# Reshaping an antibody against a helical target

The target is a protein from commelinid plants annotated as angiotensin-converting enzyme 2, possibly just one domain of it.

Target sequence: MGESSSASYIRMVQHLIEQCLLFHMSKDECIEALSKHANIKPVITSTVWKELEKENKEFFRAYMKDQEEKALEMEAMERIQKMLAEYAAKDPDNED

Starting antibody Fv: VH: QVHLVQSGAEVKEPGSSVTVSCKASGGSQDIKPISWVRQAPGQGLEWMGGILPILGMATSAQRFQGRVTFTADESTTTVYMDLSSLRSDDTAVYYCARIALERSENFHRKGPPLLDSWGQGTLVTVSS VL: EIVMTQSPATLSLSSGERATLSCRASRSVGDSVAWYQQKPGQAPRLLIYDGKKLATGFSARFAGSGSGTEFTLTISSLQSEDSAIYYCQQHFIGEPPTFGQGTKVEIK

A model of the two together, with the target as the first chain:
Amino acid sequence: MGESSSASYIRMVQHLIEQCLLFHMSKDECIEALSKHANIKPVITSTVWKELEKENKEFFRAYMKDQEEKALEMEAMERIQKMLAEYAAKDPDNED
Amino acid sequence: QVHLVQSGAEVKEPGSSVTVSCKASGGSQDIKPISWVRQAPGQGLEWMGGILPILGMATSAQRFQGRVTFTADESTTTVYMDLSSLRSDDTAVYYCARIALERSENFHRKGPPLLDSWGQGTLVTVSS
Amino acid sequence: EIVMTQSPATLSLSSGERATLSCRASRSVGDSVAWYQQKPGQAPRLLIYDGKKLATGFSARFAGSGSGTEFTLTISSLQSEDSAIYYCQQHFIGEPPTFGQGTKVEIK
């Protein structure tokens, strides 16, 4: 109740970041979304994100590892799909 | 207290799509996620995914990826679930809801008590 | 994903008896477990969250306990209005939420 308006604002930003984490958003996605939809300056989001990382190292280590693994899977799937498309175009299974 | 009101029951053919709406009223909910949970007849609850309306960001459970889309319309305070390529085992009651998604004391900070809110449910029947 | 397994499937007891419902997580979820009560024809209602915190509108006859992988919902003196299906749900941040299959509580 006796919280300053600046402290209340920072708490709101923290809450919004926590919601973004539930939806597996990256830091950059979160910064962009809060800027676009909640009119929060990127520097504020970035600063609060860094403070959350410092206070929650184990959580963020696991979170960032999961995001990296998903990105690698997506890249691998894209490579496989590209290779299959090139193979199909180069040697179509059609008779003359 | 926020109230979630869903669109009415639907009967669909296999292979078609369905859209279920969920209108919020009675309070602010712009910063809290709306989840979609379904329940097949005589079965348990299954989380399908959700949306954070203020940001327009959505996520889906892996088993529905590619078939389900969540959107929000801020002007009407309504969220939508679109489920495509329907099959008979998609017959269920579909709920929009605010469910427990995080601890009330997350990140070593005390938060408010968790409050849930559930729509009345929408029966979607996919004919065989 | 984290699998939640409930037991027993059905619990049939007399009014006034103590009911004990179990829920096991396939991996540790700390104390991030919620319990929901669902009566026929109704949506579920949040009953317990953070493993042991009682939601608004429920009697202190309901108590949650456990941590890690083993969780219990206890109803100290069963009443007719407690007849329902009870679901546990993990709400561990960063994990997709998952529900147990439910325990049906019947009053004889």

The site is mostly helical, mixing hydrophobic residues such as L22, F23 and F59 with polar ones such as H15, E18, Q19 and N56. Numbering runs sequentially along each chain, and binder residues are marked VH or VL. All structures and binding effects here are computed, not measured.

Each variant is compared with the reference, the best design so far. Initially that is the starting Fv, which has no reliable predicted pose.

## Variant 1

Do VH L to V at position 52 and L to Y at position 55, with VL I to L at position 93 and G to S at position 94, mature affinity?

Result: No, predicted affinity erodes. Neither design can be placed reliably, so contacts cannot explain these CDR-H2 and CDR-L3 swaps.

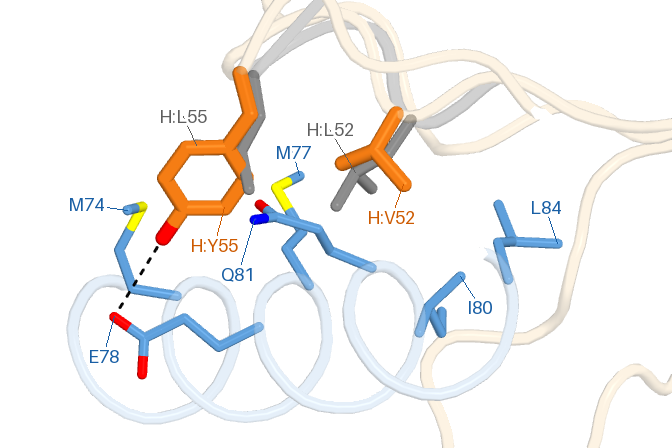
VH swaps at 52 and 55 near target M77, I80 and Q81, overlaid on the variant's pose, with old side chains gray, new ones orange and target residues blue. Throughout, dashed lines are the polar contacts of just the one model drawn; the text goes by what most predictions agree on, which may be fewer bonds.

## Variant 2

Do VH L to Y at position 52 and H to Q at position 108 favour or disfavour binding?

Result: Neither, in the model. VH Y52 hydrogen-bonds to target Q19 and rests against Q19 and F23, while VH Q108 only grazes the surface. With no net gain, the reference stays.

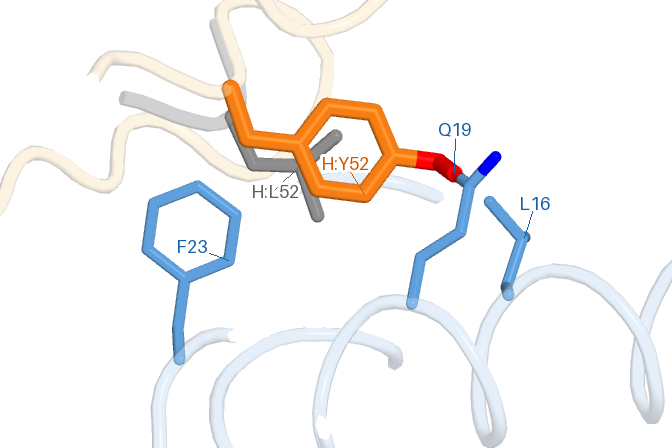
VH L to Y at position 52, with target L16, Q19 and F23.

## Variant 3

Do VH I to L at position 51, L to T at position 55, F to Y at position 107 and R to H at position 109 damage binding?

Result: They do; predicted binding suffers. The pose remains uncertain, leaving the cause unknown.

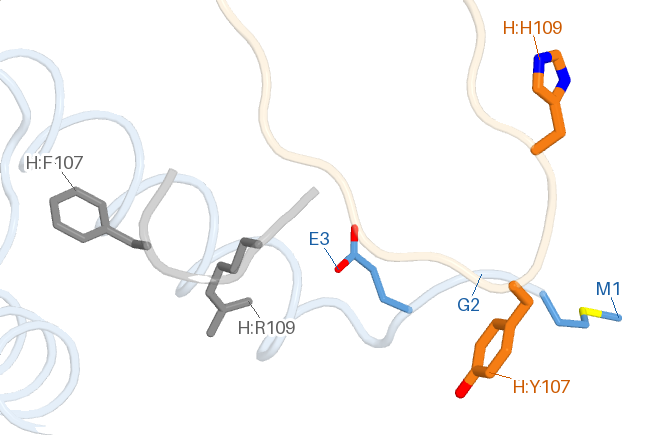
VH swaps at 107 and 109 near target M1, G2 and E3, overlaid on the variant's pose.

## Variant 4

Will VH I to G at position 51 and L to R at position 52 let the binder engage more strongly?

Result: No, it is expected to engage about as strongly. CDR-H2 gains flexibility and a positive charge, but no dependable pose emerges. Neither swap is kept.

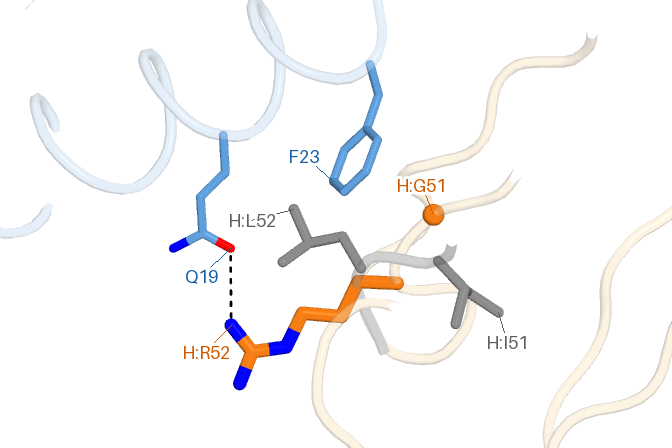
VH swaps at 51 and 52, with target Q19 and F23.

## Variant 5

Do VH L to D at position 55 and VL G to N at position 94 make the binder stick better?

Result: No, computed binding gets worse. There are no trustworthy contacts by which to judge either polar newcomer.

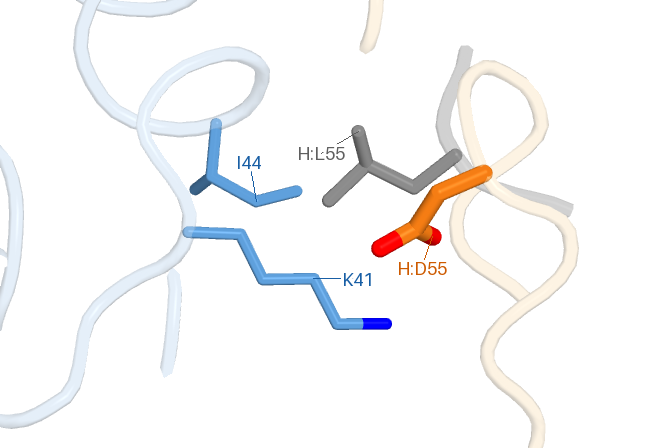
VH L to D at position 55 near target K41 and I44, overlaid on the variant's pose.

## Variant 6

How do VH G to E at position 56 and R to L at position 109 alter recognition?

Result: Predicted recognition improves, making this the reference. A credible pose now appears. In CDR-H3, VH L109 nestles against target E18, L21, N56 and F59, with a backbone hydrogen bond to N56. In CDR-H2, VH E56 leans on target H37. Leucine plausibly suits its partly hydrophobic patch better than charged arginine, though neither swap is tested alone.

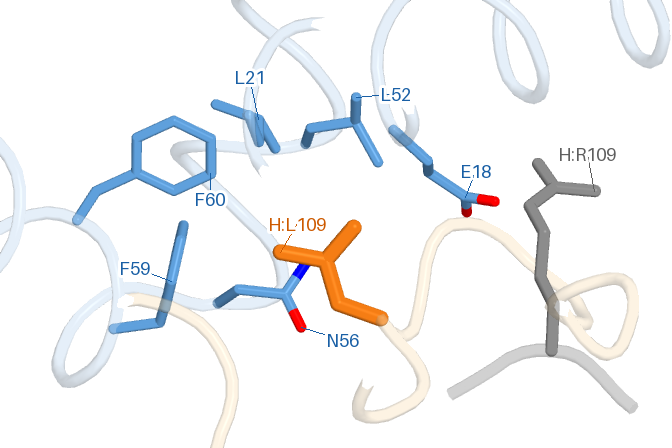
VH R to L at position 109 near target E18, L21, N56 and F59, overlaid on the variant's pose.

## Variant 7

Would VH L to F at position 52, I to M at position 99, L to I at position 101 and L to P at position 109 count as affinity-maturing?

Result: No, modelled affinity erodes. The pose becomes uncertain. Previously, VH L52 and L101 both met target Q19, and VH L109 made its backbone bond to target N56. Proline constrains the backbone and lacks an amide hydrogen, so it may disturb that bond, but any of the swaps could contribute.

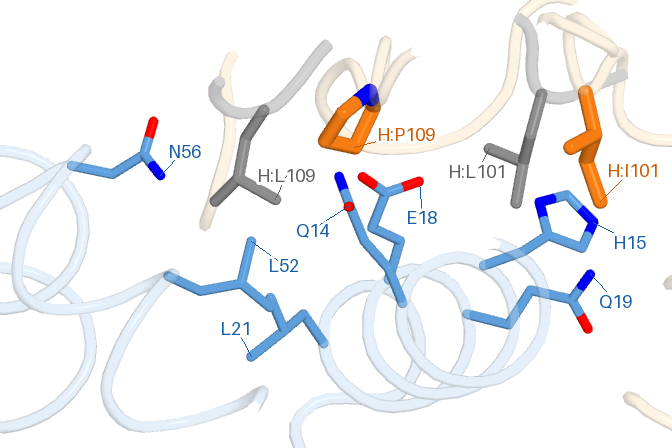
VH swaps at 101 and 109 near target E18, Q19 and N56, overlaid on the reference pose.

## Variant 8

Is binding favoured or disfavoured by VH L to T at position 101 and H to G at position 108?

Result: Neither, by prediction, so the reference stands. VH T101 gives up leucine's contact with target Q19, and VH G108, like the histidine, only brushes the target. Neither original side chain seems essential here.

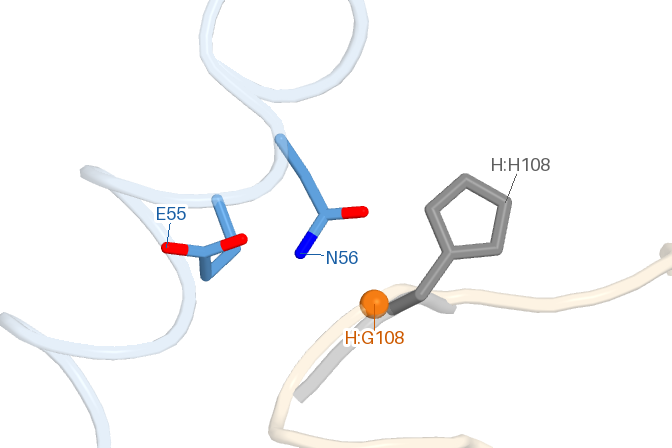
VH H to G at position 108, with target E55 and N56.

## Variant 9

Is binding damaged by VH I to K at position 31, L to I at position 52, E to D at position 56 and L to E at position 109?

Result: It is; computed binding suffers. The binder no longer settles reliably. Glutamate at VH 109 would put negative charge beside target E18 and hydrophobic L21 and F59, a plausible penalty that cannot be separated from the other swaps.

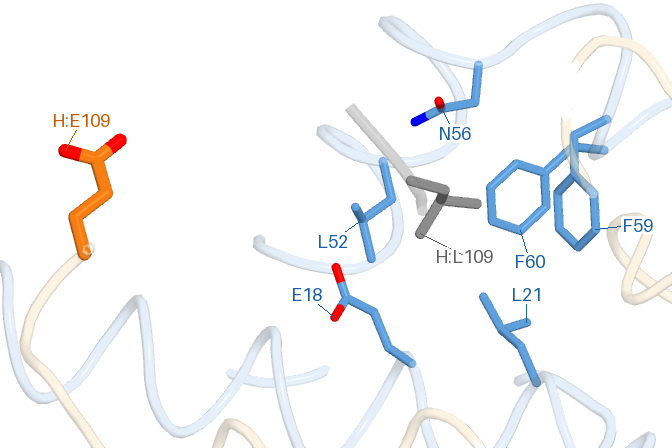
VH L to E at position 109 near target E18, L21 and F59, overlaid on the reference pose.

## Variant 10

Will VH K to D at position 32, A to T at position 100, F to N at position 107 and H to K at position 108 strengthen engagement?

Result: Yes, predicted engagement is stronger, and all four carry forward. VH K108 hydrogen-bonds to the backbone of target E55, while VH D32 and T100 newly skim target Q19 and L22, respectively. Yet VH N107 loses phenylalanine's packing against target I10, V48, E51, L52 and E55. The pose also shifts, bringing VH M57 onto target A33 and H37, so the gain has no clear single source.

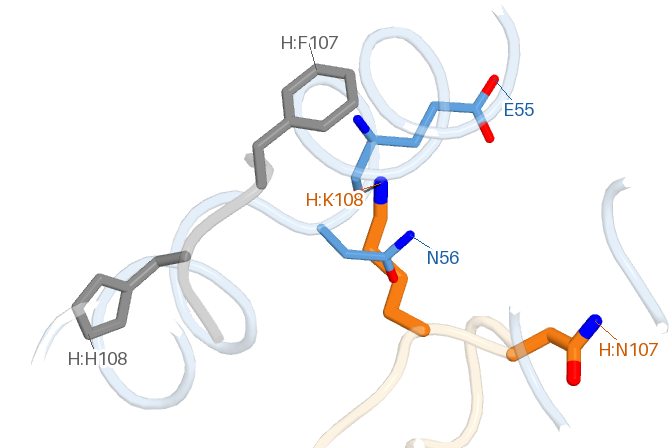
VH swaps at 107 and 108 near target E55 and N56, overlaid on the variant's pose.

## Variant 11

Does the binder stick better with VH P to G at position 33, M to V at position 57 and N to F at position 107, plus VL G to L at position 94?

Result: Yes, modelled binding improves, and this becomes the reference. As the pose shifts again, VH F107 recovers its broad packing and backbone bond to target N56. VL L94 trades glycine's backbone bond to target K70 for contact with H24, A62, Y63 and D66. VH V57 sits against target F23 and M25, while VH G33 loses proline's contacts with target Q19 and L22. Added hydrophobic burial may outweigh the losses.

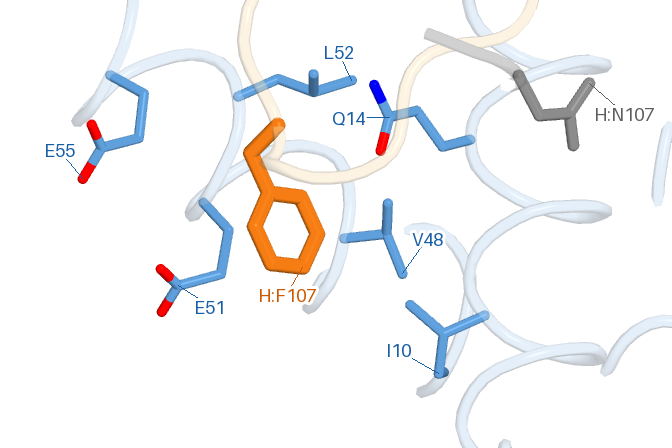
VH N to F at position 107 near target I10, V48 and L52, overlaid on the variant's pose.

## Variant 12

How does recognition change with VH V to T at position 57, K to G at position 108 and L to G at position 109, plus VL I to V at position 93?

Result: Predicted recognition worsens sharply. Both glycines lose hold of the target, and neighbouring VH F107 slips off target I10 and V48. VH T57 keeps target F23 but loses M25, while VL V93 still meets target F59. Stripping two adjacent side chains probably both removes packing and loosens CDR-H3.

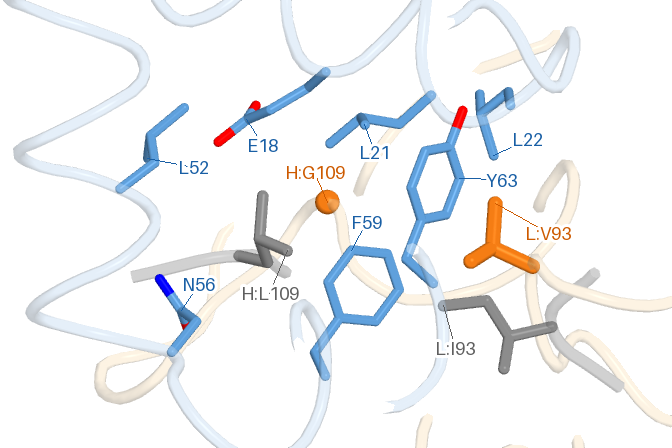
Swaps at VH 109 and VL 93, with target L21, L22, N56 and F59.

## Variant 13

Is VH S to R at position 104 an affinity-maturing change?

Result: No, predicted affinity stays flat, and serine remains. A salt bridge to target E18 replaces a hydrogen bond to target Q14. The cost of desolvating and ordering arginine may cancel the attraction.

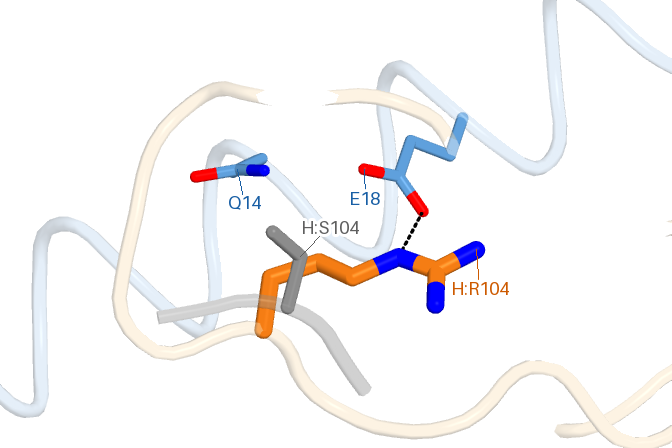
VH S to R at position 104, with target Q14 and E18.

## Variant 14

Do VH D to I at position 32 and A to M at position 58 favour or disfavour binding?

Result: They disfavour it in the model. In the reference, VH D32 hydrogen-bonds to target H15 and Q19, which isoleucine's side chain cannot do. VH M58, like alanine, hardly reaches target F23, so the lost bonds are the likelier cause.

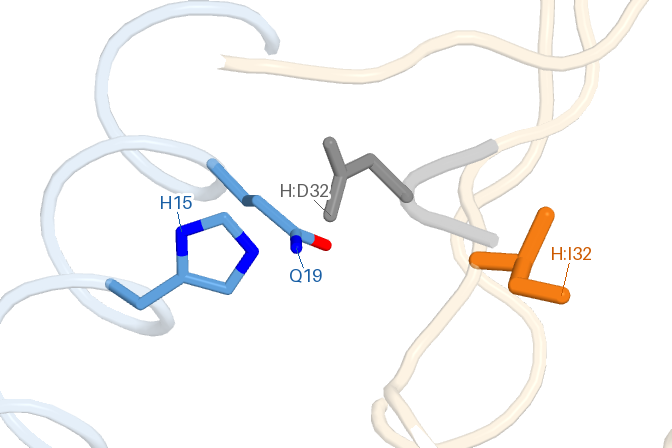
VH D to I at position 32, with target H15 and Q19.

## Variant 15

Does VH I to T at position 31 damage binding?

Result: It doesn't; predicted binding improves, and the swap is kept. Isoleucine had no stable contact, whereas VH T31 hydrogen-bonds to target H15, including through backbone, and touches L16. Nearby, VH G33 gains a backbone bond to target Q19. A small hydroxyl-bearing residue seems to help CDR-H1 settle on this polar stretch, even though VH R103 now approaches the like charge of target R11.

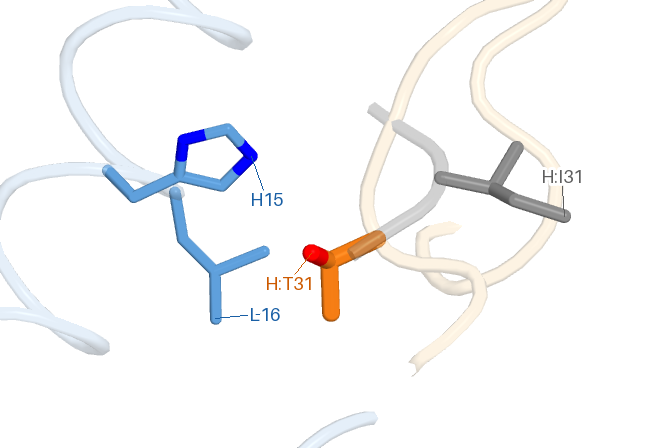
VH I to T at position 31 near target H15 and L16, overlaid on the variant's pose.

## What this target wants

The best design combines variants 6, 10, 11 and 15. It has a confidently modelled interface and is predicted to bind far better than the start.

Final sequence: VH: QVHLVQSGAEVKEPGSSVTVSCKASGGSQDTDGISWVRQAPGQGLEWMGGILPILEVATSAQRFQGRVTFTADESTTTVYMDLSSLRSDDTAVYYCARITLERSENFKLKGPPLLDSWGQGTLVTVSS VL: EIVMTQSPATLSLSSGERATLSCRASRSVGDSVAWYQQKPGQAPRLLIYDGKKLATGFSARFAGSGSGTEFTLTISSLQSEDSAIYYCQQHFILEPPTFGQGTKVEIK

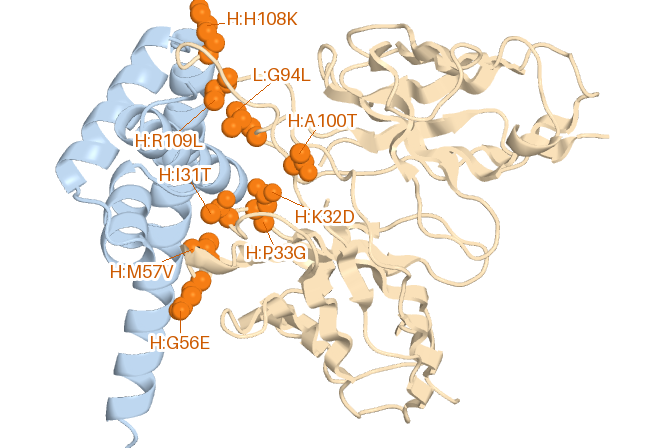
The final complex, with the target pale blue, the binder pale orange and side chains that differ from the start as orange spheres.

The predictions favour hydrophobic anchors in CDR-H3: leucine at VH 109 against target F59, and phenylalanine at VH 107 against target I10, V48 and L52, although one variant improves without that ring. Between them, VH K108 forms a salt bridge with target E55. More nonpolar packing comes from VH L52 and V57 around target F23, and from VL I93 and L94 along target F59 to Y63.

Facing target H15, they favour small hydrogen-bonding residues, VH T31 and D32. Only the threonine's benefit is shown in isolation.

Avoid proline, glutamate or glycine at VH 109 and isoleucine at VH 32, each of which appears in a combination predicted to bind less well. An added hydrogen bond or salt bridge is no guarantee either: the variants carrying VH Y52 and R104 bring no predicted gain.